User: The target is the preprotein translocase subunit SecB from Parapedobacter koreensis.

Target sequence: MDLAEFALVNQQYKFTPPDEDKIDVGALVDQYEIDIDFSINTQDNIRFQVYVAIGVNKNGALPGYAISSEGVGFFDFSKAADISKKEKGEFLQFSGISICINQMRGIIATLTSNGPFGKYLLPSIDVNDLLSEKLKAISKGGAKSPKASKTSPKK

Starting minibinder: SEEERARRKAEEYIEAFQKIKKQVEESGEYSPEVRAEKLEFIDEAIEYLREEPGGIIPPNFLYFLN

Computed backbone of the complex, before any changes:
Amino acid sequence: MDLAEFALVNQQYKFTPPDEDKIDVGALVDQYEIDIDFSINTQDNIRFQVYVAIGVNKNGALPGYAISSEGVGFFDFSKAADISKKEKGEFLQFSGISICINQMRGIIATLTSNGPFGKYLLPSIDVNDLLSEKLKAISKGGAKSPKASKTSPKK
Amino acid sequence: SEEERARRKAEEYIEAFQKIKKQVEESGEYSPEVRAEKLEFIDEAIEYLREEPGGIIPPNFLYFLN
């Protein structure tokens, strides 16, 4: 595994007070819609960029936090010259995406650590579900170019 | 049962890959070499899904189809 660097490239944060003072914060934040999208880019099949976009209640449908964060993980395979193109794809698709999501989990936790509802930790993410949604989006002709859109998977 | 659920999931993935195959076959944006590579991957992915009962999404589709 060769995560060389992770960069936060965009972040939006807003807190909307709830209408009532007595609210079960834990139950509320558990209802937040989590939107995750991602793409993998390379120009030389050696250095790869894994883009991840995460939304937490980003449309503001519920009170409390509304967060949108975008980051890029940089992976370098130059010291793993014997890894095939297929093996690189497998690593990035499963491990690379998870590594980037974990980086964003820490960034969002830090962002909210002084917030009115306290630290928000992303829940456990089923990467297989994310990949299934991405495959469905690709099958519908959603990728006109090699770059993935910022559109989050919706359920 | 778990096997039936996995087979149904695999069938969903196969349908998605078949749609993507049509898109690649009909697209003019790829060189013949790139088109052949994508079609070969898609055919292998479909064969894998038909033979593996787990219904697991092919492990590298983002790399080949992105």
């Amino acid at each position: 595994m060769d995560l060389a660097e992770f960069a936060l490239v965009n972040q939006q944060y807003k807190f909307t007070p709830p209408d009532e003072d007595k609210i079960d914060v834990g139950a509320l934040v558990d209802q937040y819609e989590i939107d995750i999208d991602f793409s993998i880019n390379t120009q030389d099949n050696i250095r790869f960029q894994v883009y991840v976009a995460i939304g937490v209640n980003k449309n503001g449908a519920l009170p409390g936090y509304a967060i949108s964060s975008e980051g890029v993980g940089f992976f370098d395979f130059s010291k793993a010259a014997d890894i095939s193109k297929k093996e690189k794809g497998e690593f990035l698709q499963f491990s690379g995406i998870s590594i980037c999501i974990n980086q964003m989990r820490g960034i969002i936790a830090t962002l909210t650590s002084n917030g009115p509802f306290g630290k928000y930790l992303l829940p456990s993410i089923d990467v297989n579900d994310l990949l299934s949604e991405k495959l469905k989006a690709i099958s519908k002709g959603g990728a006109k170019s090699p770059k993935a859109s910022k559109t989050s998977p919706k359920k | 049962s778990e096997e039936e659920r996995a087979r149904r999931k695999a069938e969903e993935y196969i349908e998605a890959f078949q749609k993507i195959k049509k898109q690649v076959e009909e697209s003019g944006e790829y060189s013949p070499e790139v088109r052949a590579e994508k079609l070969e991957f898609i055919d292998e992915a479909i064969e894998y899904l038909r033979e593996e009962p787990g219904g697991i999404i092919p492990p590298n589709f983002l790399y080949f189809l992105n």

Expert: Every structure and outcome here is a computer prediction, with nothing measured in a lab.

User: What does Y63->E do to the binder?

Expert: Y63, in the third helix, hydrogen-bonds to target N45 and rests against F48, K85 and G89. The mutant outperforms the start in silico and becomes the working design. E63 takes over a salt bridge to target K85 from binder E37. Charge pairing may help, as may shedding a bulky ring.

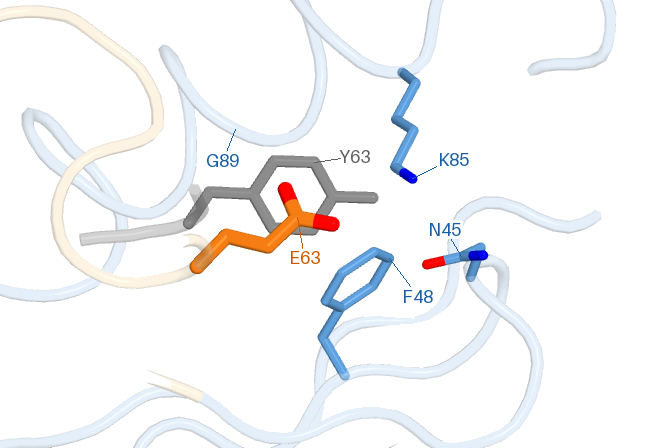
Y63->E beside target N45, F48, K85 and G89, with the old side chain gray, the new one orange and target residues blue. The close-ups each come from a single predicted structure, whose polar contacts are dashed; the discussion ignores those that don't recur across predictions.

User: What about E12->A + F61->H?

Expert: In the first helix, E12 pairs with target K136. In the third, F61 lies against target K134 and L135, its backbone hydrogen-bonded to Q93. The pair is predicted to be strongly deleterious, leaving no reliable binding pose. Losing the salt bridge or putting a polar ring beside a leucine could be responsible.

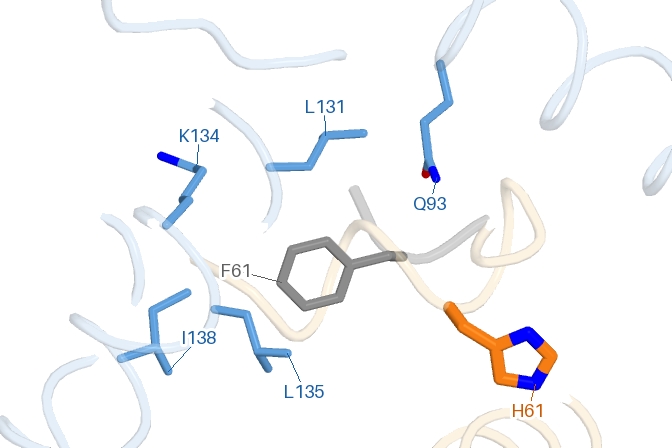
F61->H overlaid on the earlier pose, with target Q93, L131, K134, L135 and I138.

User: And Y13->Q + E29->K + I56->K?

Expert: Y13, in the first helix, hydrogen-bonds to target N128 and touches S132 and L135. In the loops, E29 grazes target K144 and I56 leans on F94. This mutant outperforms in silico and becomes the working design. Q13 hydrogen-bonds to target S132 and still touches L135, K56 adds a salt bridge to E90, and K29 makes no lasting contact. Binder K9 also pairs with target D129. Better polar matching is plausible, though no single substitution can be credited.

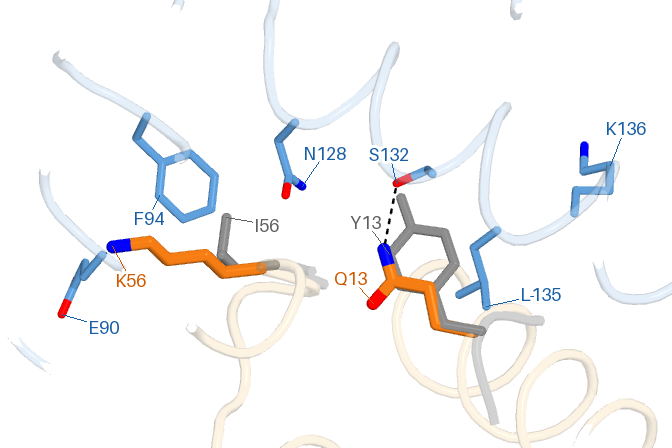
Y13->Q and I56->K with target E90, F94, N128, S132, L135 and K136.

User: How does I20->F + F61->T fare?

Expert: I20, in the first helix, sits against target I138 and S139, while F61 covers L135. The mutant underperforms badly in silico. F20 extends to target L135, but T61 keeps only the backbone bond to Q93. The new ring apparently cannot make up for the lost one, or fits poorly itself.

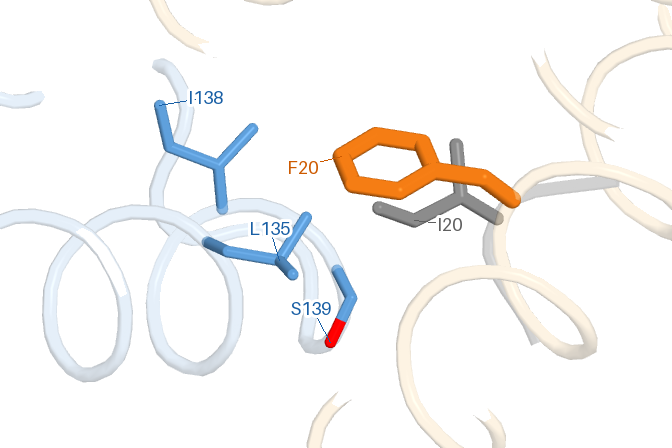
I20->F near target L135, I138 and S139.

User: What happens with Q23->R?

Expert: Q23, in the first helix, hydrogen-bonds to the backbone of target S139. The substitution is predicted to be deleterious. R23 keeps that bond and also reaches the backbone of target I138, so the contacts don't explain the decline.

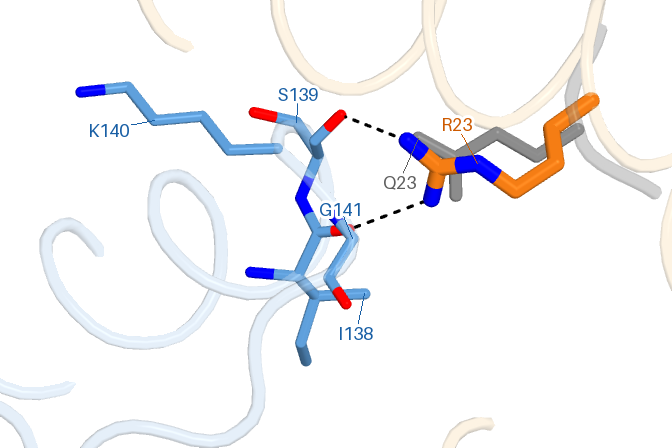
Q23->R with target I138, S139, K140 and G141.

User: And K19->R + I20->L + I57->L?

Expert: K19, in the first helix, touches target S139, and I20 touches both I138 and S139. Loop residue I57 nestles against target L131 and S132, its backbone bonded to N128. In silico, the mutant underperforms by a wide margin. R19 hydrogen-bonds to target S139 and L20 keeps the same partners, but L57 loses S132, and binder K56 loses its salt bridge. Side-chain shape may matter even among such close chemical relatives.

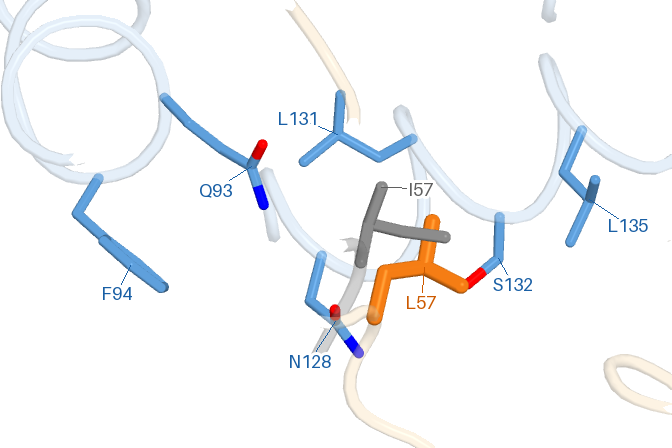
I57->L among target Q93, F94, N128, L131, S132 and L135.

User: What comes of K56->S + L62->F + L65->I?

Expert: K56 pairs with target E90 and touches F94. In the third helix, L62 sits among target F38, I40, Q93, L131 and K134, and L65 meets K134 and I138. The combination is predicted to be highly deleterious, and no dependable pose emerges. Phenylalanine may overfill the largely hydrophobic pocket around L62, but the other substitutions could contribute.

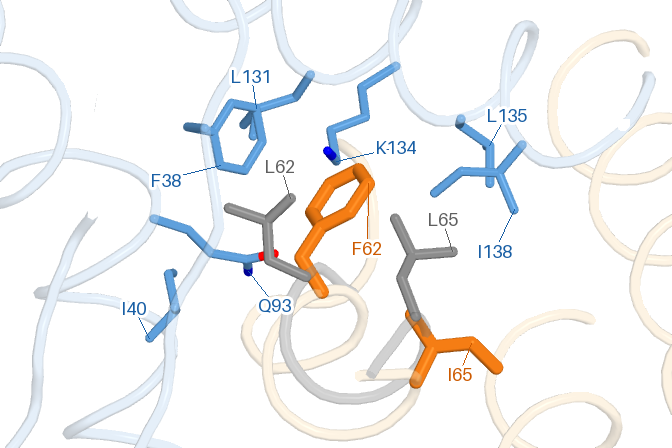
L62->F and L65->I with target F38, I40, Q93, L131, K134, L135 and I138.

User: What does F61->Y do alone?

Expert: F61 rests its ring on target L135 and bonds to Q93 through its backbone. The mutant falls far behind in silico, with no trustworthy pose. Only a hydroxyl is added, which suggests that this site poorly tolerates extra length or polarity.

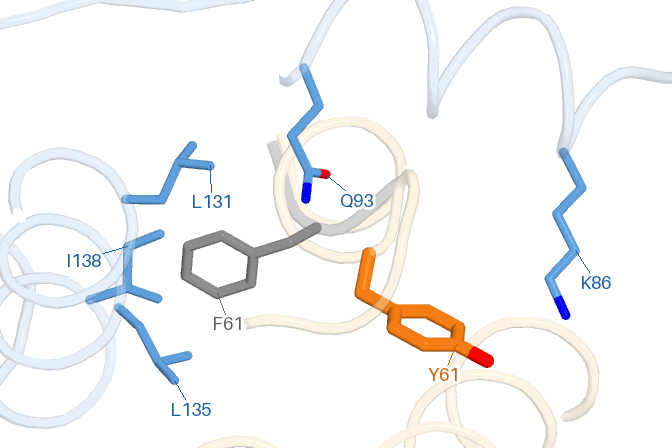
F61->Y with target K86, Q93, L131, L135 and I138.

User: How about Q23->L + F61->E?

Expert: Q23 bonds to the backbone of target S139, and F61 covers L135. A strongly deleterious effect is predicted, and the binder cannot be placed with confidence. Leucine cannot make glutamine's side-chain hydrogen bond, and glutamate would bring charge to a hydrophobic surface, so either could hurt.

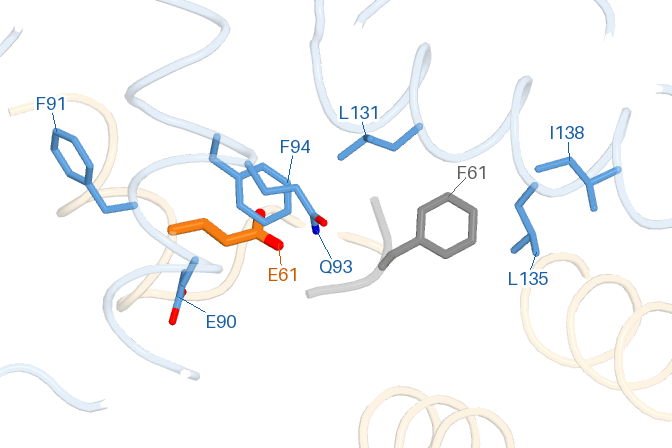
F61->E superimposed on the earlier pose, with target E90, F91, Q93, F94, L131, L135 and I138.

User: And L65->G?

Expert: L65, near the binder's C-terminus, lies against target K134 and I138. This mutant underperforms severely in silico and has no convincing pose. Glycine removes the side chain and tends to loosen helices, so both the packing and the short third helix probably suffer.

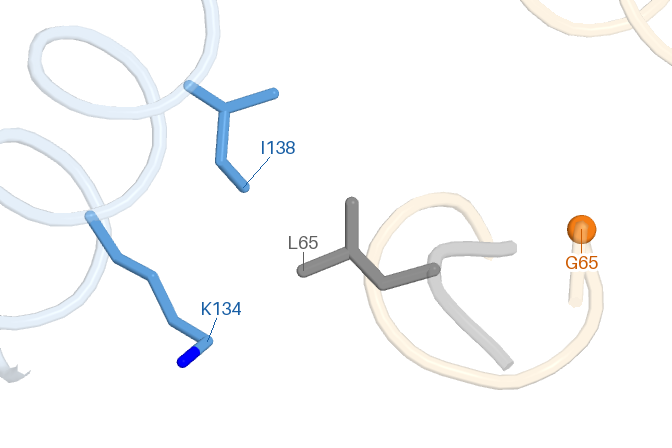
L65->G placed on the earlier pose, beside target K134 and I138.

User: What is the effect of N60->S?

Expert: N60, in the loop just before the third helix, hydrogen-bonds to the backbone of target K85. Serine is predicted to be very deleterious, leaving the pose uncertain. Although also polar, it may be too short to reach the target's backbone.

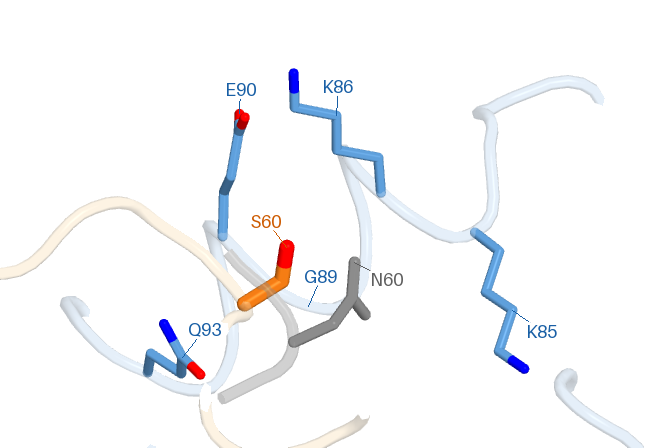
N60->S near target K85, K86, G89, E90 and Q93.

User: And K56->E + N60->F?

Expert: K56 pairs with target E90, and N60 bonds to the backbone of K85. The mutant heavily underperforms in silico. Both interactions vanish, though E56 still touches target F94. F60 moves onto target Q93 and L135, while binder F61 leaves L135 and takes L62's place against target F38 and I40. This looks like a shift in register that unseats the hydrophobic anchors.

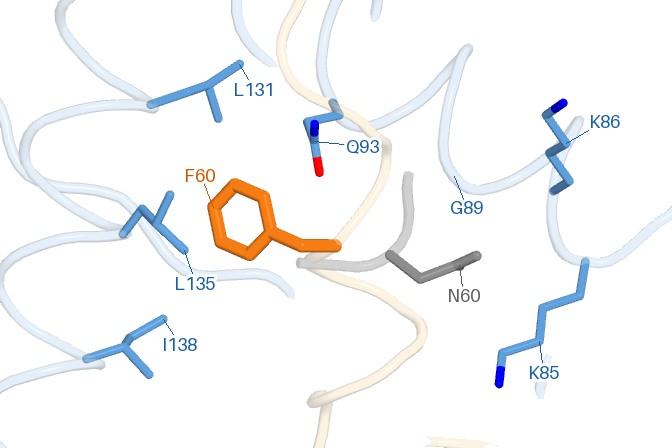
N60->F with target K85, K86, G89, Q93, L131, L135 and I138.

User: What about A16->I + G55->I?

Expert: A16, in the first helix, touches target L135, and loop residue G55 bonds to N128 through its backbone. Together the substitutions are predicted to be sharply deleterious, with no credible pose. Isoleucine could crowd the helix contact, restrict a loop shape that glycine allows, or both.

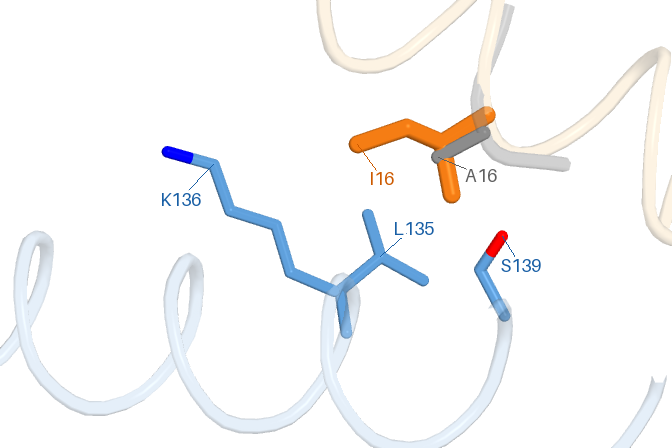
A16->I beside target L135, K136 and S139.

User: How does Q13->Y + K29->E + K56->E compare?

Expert: Q13 bonds to target S132 and touches L135, K29 has no stable partner, and K56 engages E90 and F94. The mutant underperforms the working design in silico. Y13 regains its bond to target N128, E29 stays unengaged, and E56 turns toward N128. The salt bridges to target E90 and D129 both disappear, which may explain the setback. K56->E comes with a milder loss here than alongside N60->F, hinting that F60 is costly.

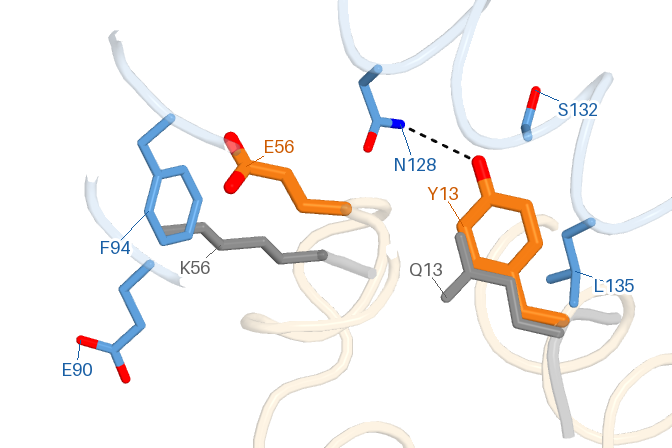
Q13->Y and K56->E with target E90, F94, N128, S132 and L135.

User: And I57->S?

Expert: I57 fits against target L131 and S132, with a backbone bond to N128. The prediction is strongly deleterious. S57 adds a side-chain hydrogen bond to target N128 and still touches L131, but loses S132. Meanwhile, binder G55 and K56 let go of target N128, E90 and F94. Isoleucine's branched bulk probably holds the whole loop in position.

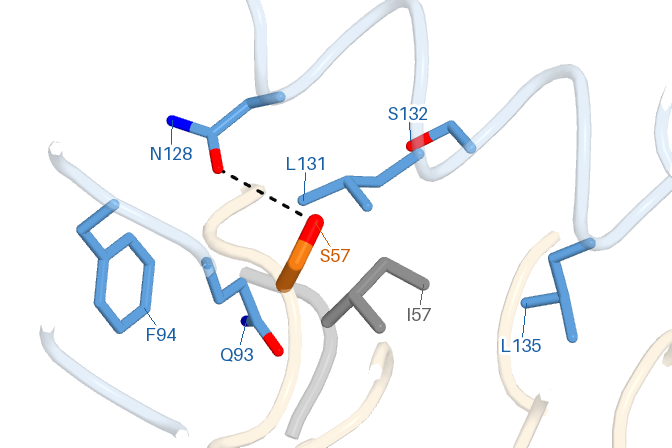
I57->S among target Q93, F94, N128, L131, S132 and L135.

User: What does I20->T do?

Expert: I20 presses against target I138 and S139. In silico the mutant greatly underperforms, yielding no reliable pose. Threonine keeps the branching but is smaller and polar, so it likely covers target I138 poorly.

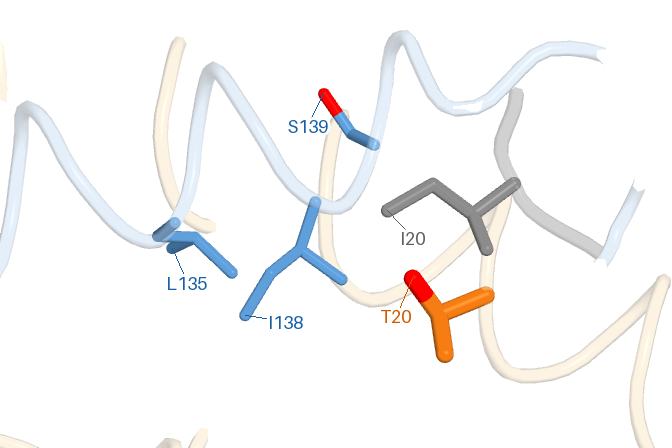
I20->T near target L135, I138 and S139.

User: What about P53->G + E63->L?

Expert: Loop residue P53 has no consistent target contact, and E63 by now only brushes target I40, F48 and G89. The pair is predicted to be beneficial and is carried into the working design. L63 settles against target K85 and G89, while G53 stays off the interface. Binder E44 gains a salt bridge to target K86 and N60 switches to that residue's backbone, although K56 loses E90 and F94. Leucine may suit the nonpolar part of target K85, and glycine may relax the loop, but their effects can't be separated.

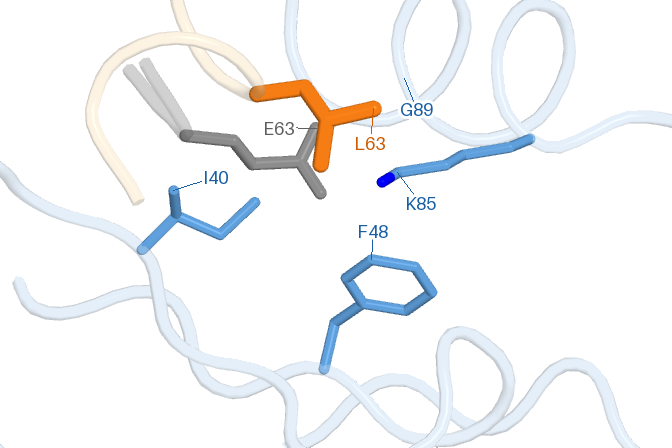
E63->L with target I40, F48, K85 and G89.

User: And K19->E + E44->Q + F61->Y?

Expert: K19 touches target S139, E44 in the second helix pairs with K86, and F61 now contacts L131, K134 and L135. This mutant underperforms the new working design substantially in silico. E19 still touches target S139, but Q44 loses the salt bridge. Y61 hydrogen-bonds to the backbone of target L131 and L135, while binder G55 and I57 lose their bonds to N128. Since F61->Y is also deleterious alone, tyrosine is a likely contributor, perhaps by displacing the loop.

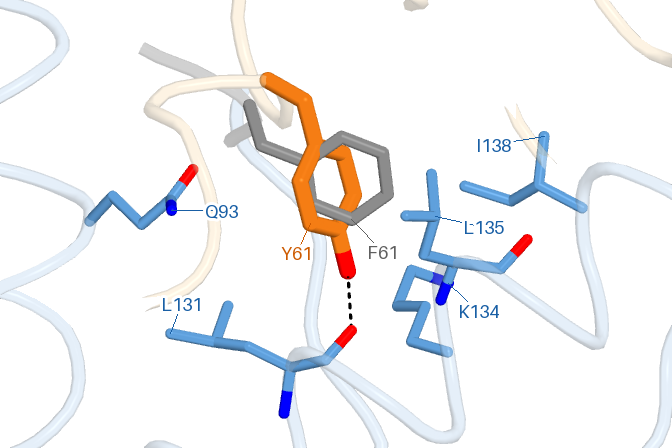
F61->Y with target Q93, L131, K134, L135 and I138.

User: How does F61->S + L65->Y turn out?

Expert: F61 lies on target L131, K134 and L135, and L65 on F38 and K134. The pair is predicted to be severely deleterious. S61 retains only the backbone bond to target Q93, Y65 finds no steady partner, and binder L62 loses target I40 and L92. Much of the third helix's hydrophobic packing appears to unravel.

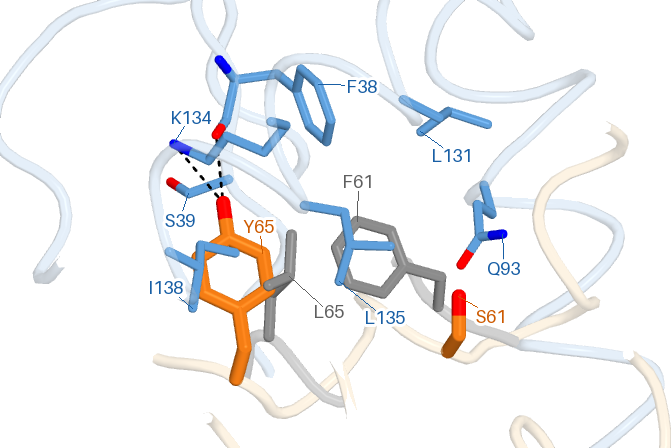
F61->S and L65->Y with target F38, S39, Q93, L131, K134, L135 and I138.

User: Which design is best overall?

Expert: The one carrying Y13->Q + E29->K + P53->G + I56->K + Y63->L. It far outperforms the start in silico, and its interface is predicted with confidence.

Final sequence: SEEERARRKAEEQIEAFQKIKKQVEESGKYSPEVRAEKLEFIDEAIEYLREEGGGKIPPNFLLFLN

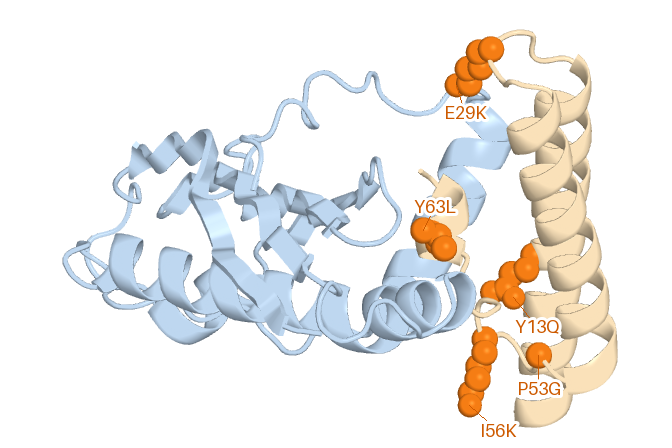
The final complex, with the target pale blue, the binder pale orange and side chains that differ from the start as orange spheres.

User: What does this target want from a binder?

Expert: The predictions favor a closely fitted hydrophobic core. Binder F61 covers target L131, K134 and L135, L62 fills the pocket formed by F38, I40, L92 and I97, and L65 meets F38 and K134. Isoleucines suit binder position 57, against target L131, S132 and L135, and position 20, against I138 and S139. Backbone bonds to target Q93 and N128 appear to position the loop and third helix.

Around that core, the predictions favor binder N60 and Q23 for bonding to the target's backbone. The best design also has Q13 facing target S132, leucine at 63 against K85 and G89, and K9, E37 and E44 paired with target D129, K85 and K86, though none of these is tested alone.

The predictions argue against shrinking or adding polarity to the core side chains, even F61->Y, and against serine at 60 or arginine at 23. More tentatively, they disfavor bulk at 16, 55, 60 and 62 and a negative charge at 56. Extra hydrogen bonds do not appear to compensate for disturbed packing.